# Side-chain substitutions in a minibinder against a dioxygenase LigA domain

The target was a bacterial protein containing the LigA subunit domain of the extradiol ring-cleavage dioxygenase LigAB.

Target sequence: MSQYQLSRLLRDIARDAETARRCHTELPAVLENYNLDEAEKDAVKNWSIPALYDMGINPLLLLTSSMAMGTDIRAYSAALKEKRSS

Starting binder sequence: ESLLEILKKAVVQAIKVLFVVVAGVDVAEFEKMSDKEKRKVGRKNSDEFKRHFREFIREEIEDALEEGESGEEIEEYEEEAENFLDEMEKLLKQ

A model of the two together, with the target as the first chain:
């Protein structure tokens, strides 16, 4: 397991529209290029903002990659607000 | 995509991170806040935000070095990132 690999994936998503598109259409093939454990793969598959945050992803990277994936800022805000309340 | 373009995207999102993530302010609440209220909340939370922002910049630089980016481009990126933080602090202290 390597947070570096997870961060590298998210940077690629944020920087490259083709990678973001492939995450929607052929995610298993994209994930083969990264050395991720099953929890990391599940967090990406579900685009679980709370899980990605808990894994130590930088908040700016998480927001920029989430925007590239098409995440609504209100959904992002709600996910993190709920986590802070628990 | 160049490092400066990456920085511009991060800067656009930076206010959202400061208020929504660091300060815990709901988006609807943020839209209702006066400029004075925004500056007060921003000042209260700016240190934690700057720590996240500089960490983001460092991670982008580490990645850029692995990709073989020029030292000149990296230096320009670092300078513009710090200029942004300086300007943000000035705006928050108005």
């Amino acid at each position: 397991m390597s947070q570096y690999q997870l961060s590298r994936l998210l940077r690629d998503i944020a920087r490259d529209a083709e990678t973001a598109r492939r995450c929607h259409t052929e995610l298993p093939a994209v994930l083969e290029n990264y050395n991720l454990d099953e929890a990391e793969k599940d967090a990406v598959k579900n685009w679980s903002i709370p899980a990605l945050y808990d894994m130590g992803i930088n908040p700016l990277l998480l927001l920029t990659s989430s925007m590239a994936m098409g995440t609504d800022i209100r959904a992002y805000s709600a996910a993190l607000k709920e986590k802070r309340s628990s | 995509e160049s490092l400066l373009e990456i920085l511009k995207k991060a800067v656009v999102q930076a206010i959202k991170v400061l208020f929504v993530v660091v300060a815990g302010v709901d988006v609807a609440e943020f839209e209702k806040m006066s400029d004075k209220e925004k500056r007060k909340v921003g000042r209260k939370n700016s240190d934690e935000f700057k720590r996240h922002f500089r960490e983001f910049i460092r991670e982008e630089i580490e990645d850029a070095l692995e990709e073989g980016e020029s030292g000149e481009e990296i230096e320009e990126y670092e300078e513009e990132a710090e200029n942004f933080l300086d300007e943000m602090e000035k705006l928050l202290k108005q």

All structures and binding effects described here were predicted by computation rather than measured.

## The end of helix 1 and the target's arginines

Trial 1 introduced V20I and V21I into helix 1 of the starting binder, the first parent. V20 had rested on target S77, and V21 on target P59, Y76 and L80. The pair came out behind in the prediction. I20 added target L80, but I21 lost Y76, suggesting that the extra bulk fitted poorly at position 21.

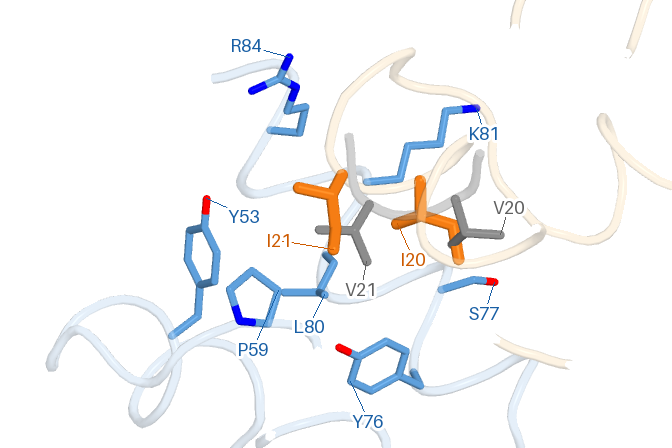
V20I and V21I near target P59, Y76, S77 and L80, with old side chains gray, new ones orange and target residues blue. Dashes in these pictures mark polar contacts in a single prediction; some don't hold up in repeat predictions, and the text doesn't count them.

Trial 2 combined E1S, E67R and E79R. Of these glutamates, only E1 had reached the target, grazing A14 and R15. Computed binding went up, and the variant became the parent. S1 and R79 made no lasting contact, whereas R67, in helix 3, lay against target R8 and formed a salt bridge with D12. That bridge may have outweighed repulsion from target R8 and R15, although E67R was not tested alone.

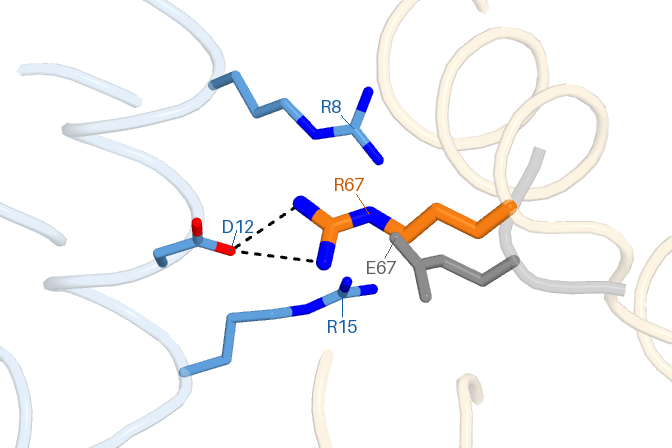
E67R beside target R8, D12 and R15.

In trial 3, I6W and D63W replaced an isoleucine lying against target R15 and an aspartate salt-bridged to R8, R11 and R15. The change was predicted to be severely damaging. W6 met target T64 instead, and W63 kept only packing against R11. A bulky, neutral ring was probably a poor replacement for a carboxylate among these arginines.

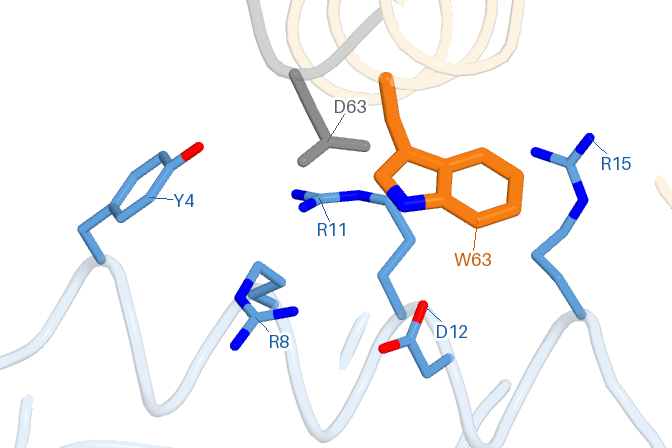
D63W with target R8, R11 and R15.

## The central hydrophobic patch and its flanks

Trial 4 paired Q13V with R67F. Q13 had contacted target L63, T64 and M67, while R67 had engaged target R8 and D12. The modelled interaction became much weaker. V13 retained target L63 and M67, and F67 still lay against R8 but could not pair with D12, a plausible source of the loss.

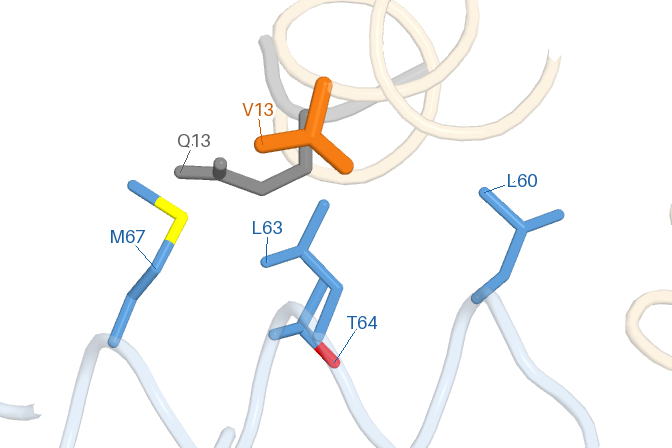
Q13V facing target L63, T64 and M67.

Trial 5 made V21A, F56Y and R67E. V21 had touched target P59 and Y76, F56 had covered target N58, L60 and L61, and R67 had bridged to target D12. This variant ranked far lower. A21 scarcely reached its neighbours, Y56 lost target N58, and E67 paired with target R15 instead. Reduced packing and the missing D12 bridge may both have contributed.

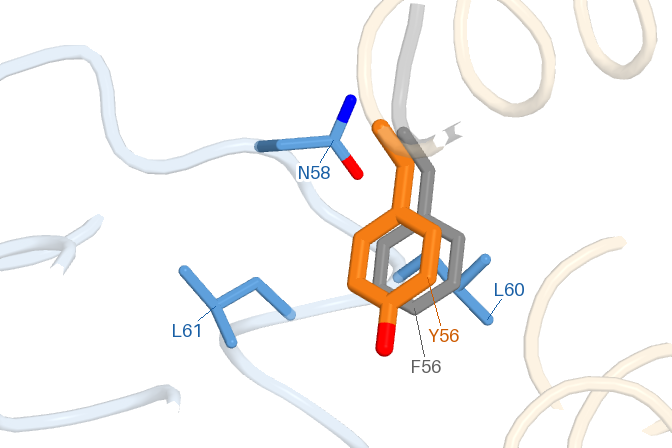
F56Y over target N58, L60 and L61.

Q13E and G24A, in trial 6, altered the glutamine lying on target L63, T64 and M67 and a loop glycine with no regular partner. They were predicted to be tolerated, ranking about level with the parent, which was retained. E13 only brushed target I73, and A24 target K81 and R84. The glutamine's packing therefore appeared dispensable, unless A24 compensated for it.

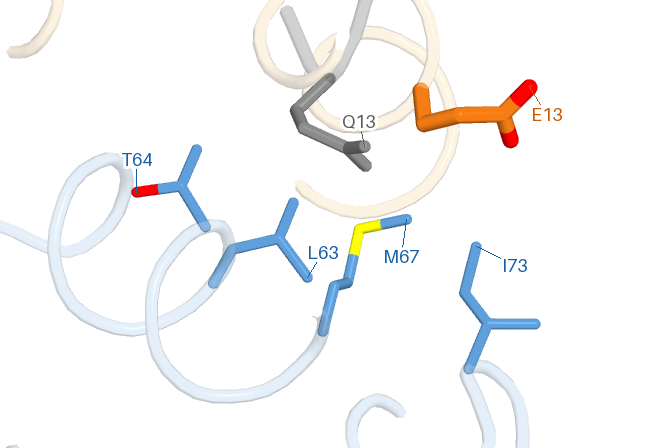
Q13E near target L63, T64, M67 and I73.

Trial 7 comprised K9G, V17I and Y77F. V17 had sat on target P59, L60 and L63, whereas K9 had only skimmed the target and Y77 had no steady contact. Computed binding went down. I17 lost target P59, and neither G9 nor F77 engaged the target. Isoleucine's shape may have suited the patch less well, or glycine may have loosened helix 1.

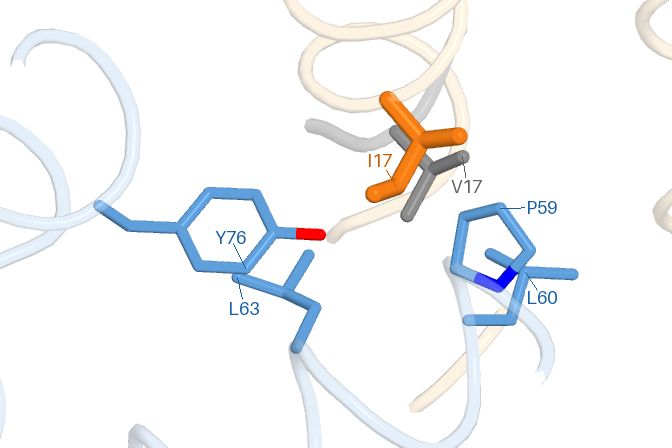
V17I with target P59, L60 and L63.

Trial 8 brought together V20I and F56Y, at positions that had contacted target S77 and target N58, L60 and L61, respectively. The combination came out ahead in the prediction and was carried forward. Y56 kept the same partners, while I20 extended to target I73 and Y76, and the backbones of I20 and V21 hydrogen-bonded to target R84. Fuller packing probably helped. Both substitutions had appeared in losing variants, so a combination's result need not apply to each member.

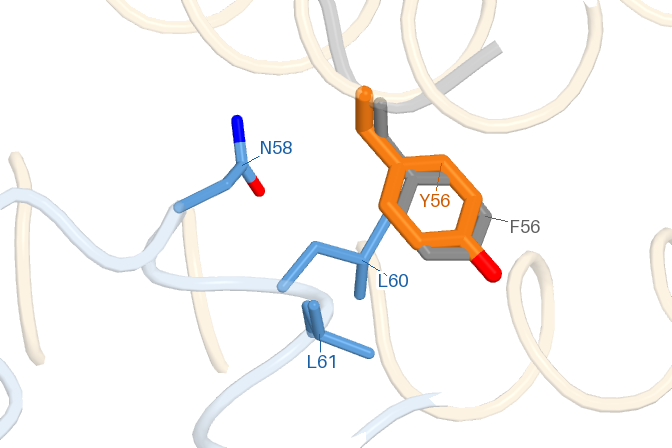
F56Y alongside target N58, L60 and L61.

## The rim near the target's last helix and the charged face

Trial 9 introduced V17M, G24K and E31G. V17 had occupied the patch of target P59, L60 and L63, while G24 and E31 had lightly touched target R84 and R74, respectively. The variant ranked lower. The binder shifted, with K24 reaching target Y53, L80, K83 and R84 but M17 keeping only L63. New contacts at the rim apparently did not repay losses at the centre.

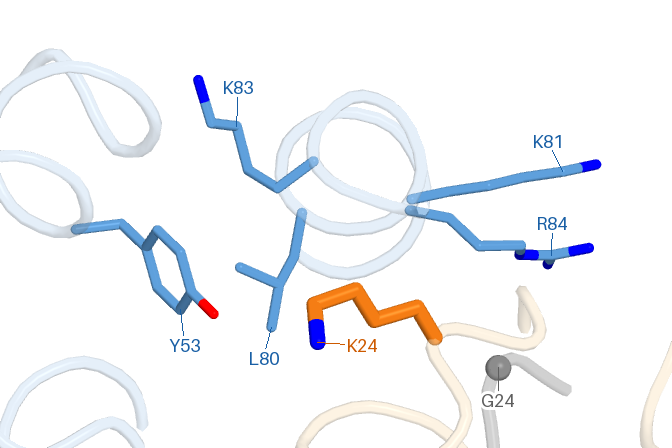
G24K near target Y53, L80, K83 and R84.

In trial 10, the substitutions were A14M, I20E and E60Y. A14 had grazed target L60, I20 had lain against target I73, Y76 and S77, and E60 had bridged target R11 and R15. The modelled interaction weakened. M14 packed against target L60 and L63, but E20 made only marginal contacts and Y60 formed no salt bridges. Both losses probably counted against it.

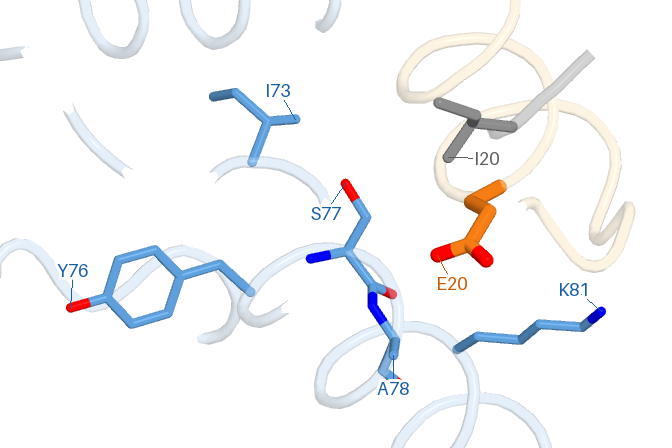
I20E beside target I73, Y76, S77 and K81.

Trial 11 tested I6L, Y56W and D63H. I6 had touched target R15, Y56 had covered target N58, L60 and L61, and D63 had paired with the arginine cluster. Computed binding fell sharply. L6 added target A14 and W56 preserved the tyrosine's partners, but H63 merely leaned on target R11. As in trial 3, the lost salt bridges were the likeliest cause.

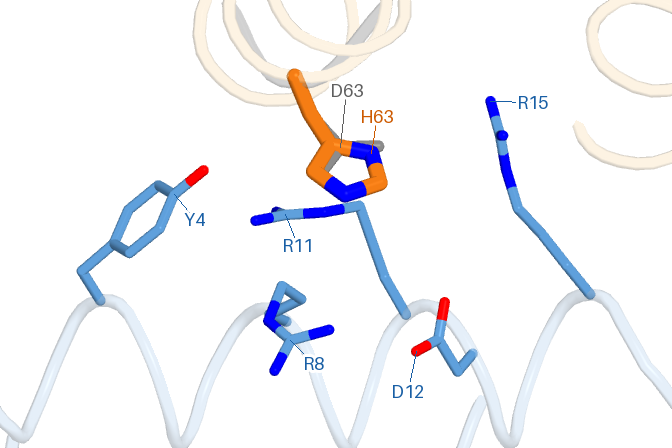
D63H among target R8, R11 and R15.

Trial 12 made A23V and V27L. A23 had no consistent partner, and V27, in helix 2, had rested on target I73 and R74. The pair was predicted to be damaging. V23 brushed target R84 and L27 added S77, but the binder moved, separating I6 from target R15 and Q13 from target L63 and T64. Larger side chains at this edge may have displaced helix 1.

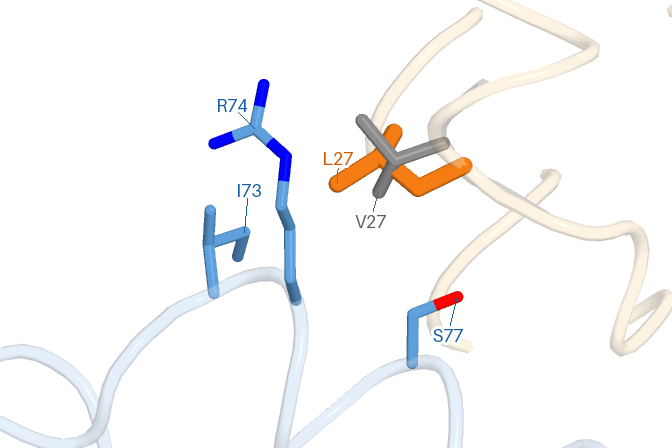
V27L with target I73, R74 and S77.

Trial 13 combined Q13S, E60L and D63I. Q13 had contacted target L63 and T64; both acids had bridged to target R11 and R15, and D63 also to R8. The variant finished far behind in the prediction. S13 hardly touched the target, L60 of the binder met target R11, and I63 spread across target Y4, S7, R8 and R11. Hydrophobic packing seemed unable to replace charge pairing here.

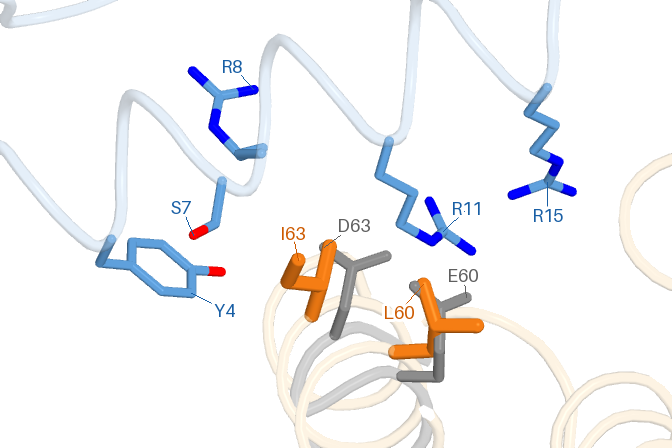
D63I and E60L facing target Y4, S7, R8, R11 and R15.

## Around target L60 and the edges of the site

Trial 14 introduced V21A, F53D and E59K. V21 had lain against target P59 and Y76, F53 against target L60, and E59 loosely beside target R11 and N58. The design ranked much lower. It adopted a different binding orientation in which the new residues made only glancing contacts. Stripping away hydrophobic surface and placing a charge beside target L60 probably undermined the original arrangement.

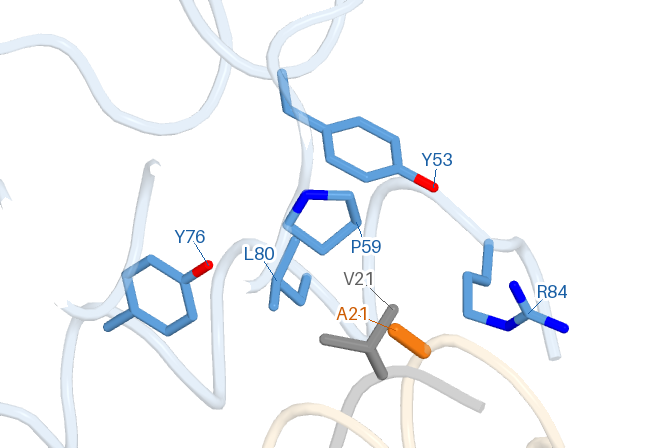
V21A near target P59, Y76, L80 and R84.

Trial 15 paired A14S with V17L. A14 had just reached target L60, and V17 had contacted P59, L60 and L63. The substitutions were predicted to be advantageous, and both entered the parent. S14 had no steady contact, and L17 kept the valine's partners. Elsewhere, E59 gained a salt bridge to target R11, V21 exchanged target P59 for L80, and I20 lost target I73 and Y76. These mixed changes do not clearly explain the gain, although leucine's greater helix propensity may have helped.

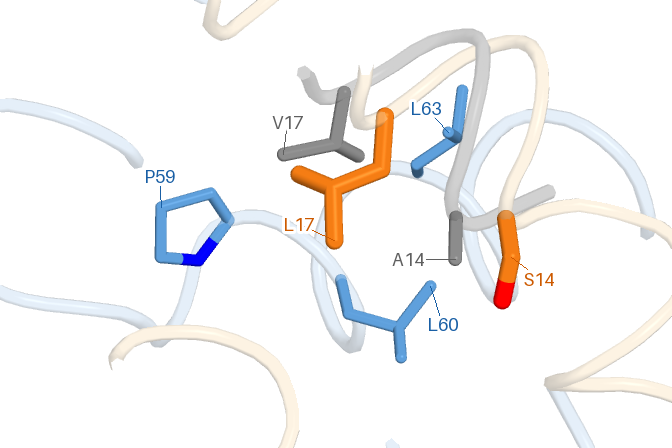
V17L and A14S beside target P59, L60 and L63.

In trial 16, L3V changed a residue with no stable target contact, and V27L one resting on target I73 and R74. The modelled interaction grew far weaker. V3 remained unengaged, while L27 only skimmed target I73 and S77. Leucine again seemed ill suited to position 27, though valine may also have destabilized the start of helix 1.

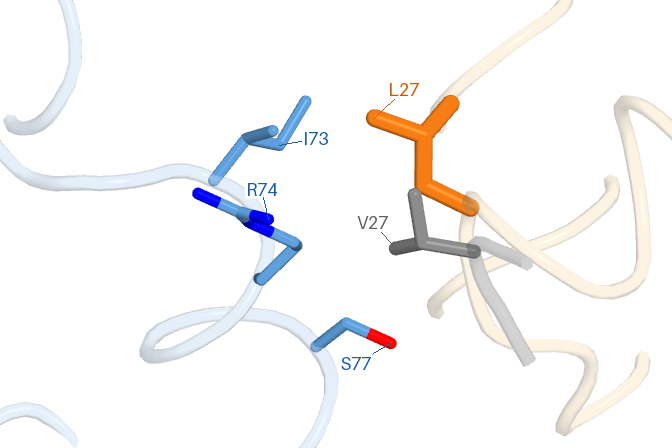
V27L next to target I73, R74 and S77.

Trial 17 joined L3V to G24L. L3 had lacked a target partner, and G24 had grazed target K81 and R84. Computed binding dropped steeply. V3 brushed target T64 and L24 settled against R84, but the binder shifted, and I6 and Q13 lost contacts. A large residue at position 24 had also accompanied movement in trial 9, yet the shared L3V could equally explain this result and the previous one.

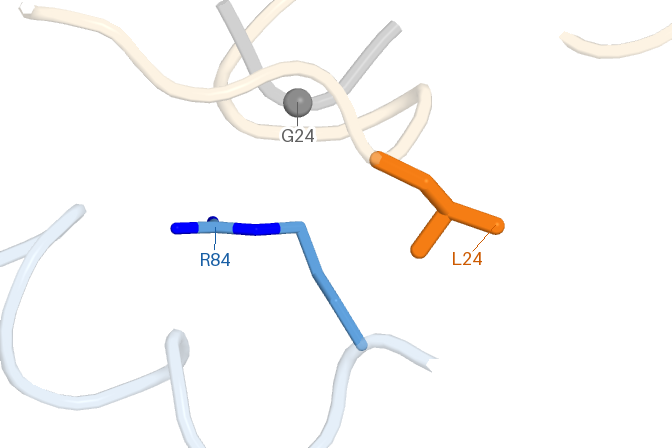
G24L beside target R84.

Trial 18 made F53K and E55Q. F53 had pressed against target L60, while E55 had lightly touched target N58. The pair was predicted to be highly damaging. Q55 behaved like the glutamate, but K53 scarcely reached target L60, and the binder slid from its position. Together with trial 14, this suggested that a charge of either sign was a poor substitute for the aromatic ring.

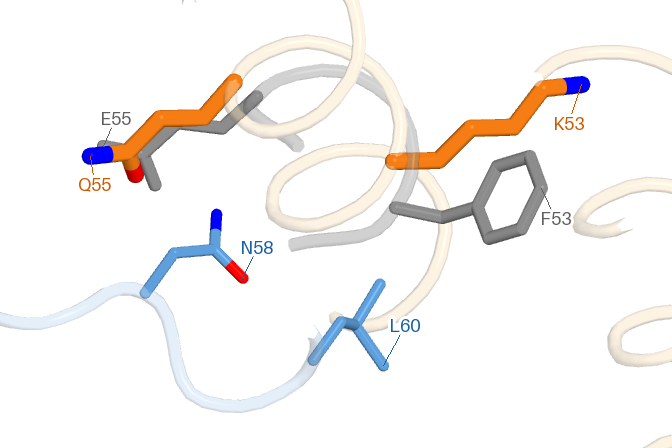
F53K and E55Q near target N58 and L60.

## The interface as a whole

The best design came from trial 15 and ranked far higher than the start, with a confidently predicted interface. It carried E1S, A14S, V17L, V20I, F56Y, E67R and E79R.

Final binder sequence: SSLLEILKKAVVQSIKLLFIVVAGVDVAEFEKMSDKEKRKVGRKNSDEFKRHFREYIREEIEDALERGESGEEIEEYEREAENFLDEMEKLLKQ

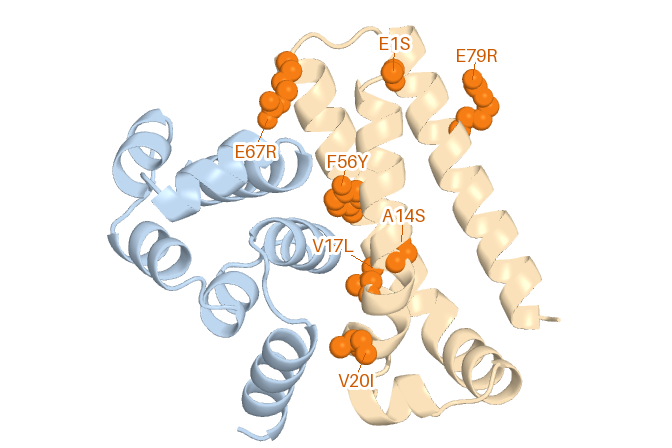
The final complex, with the target pale blue, the binder pale orange and side chains that differ from the start as orange spheres.

Because every trial changed several residues, preferences at single positions remained inferences. The predictions favored a hydrophobic centre, with binder L17, F53 and an aromatic residue at 56 covering the target patch of P59, L60, L61 and L63. Beside it, they favored medium-sized aliphatic residues, binder I20, V21 and V27, against the target helix running through I73 to L80. On the charged face, they favored acids at binder positions 60 and 63 opposite the cluster of target R8, R11 and R15, and arginine at 67 to reach target D12.

The predictions disfavored variants that replaced those acids or binder R67, put a charge at binder position 20 or 53, or shrank V21 to alanine. Large side chains at position 24, leucine at 27 and valine at 3 also appeared only in lower-ranked designs. Additional contacts at the rim were not rewarded when the binder shifted and gave up contacts at the centre.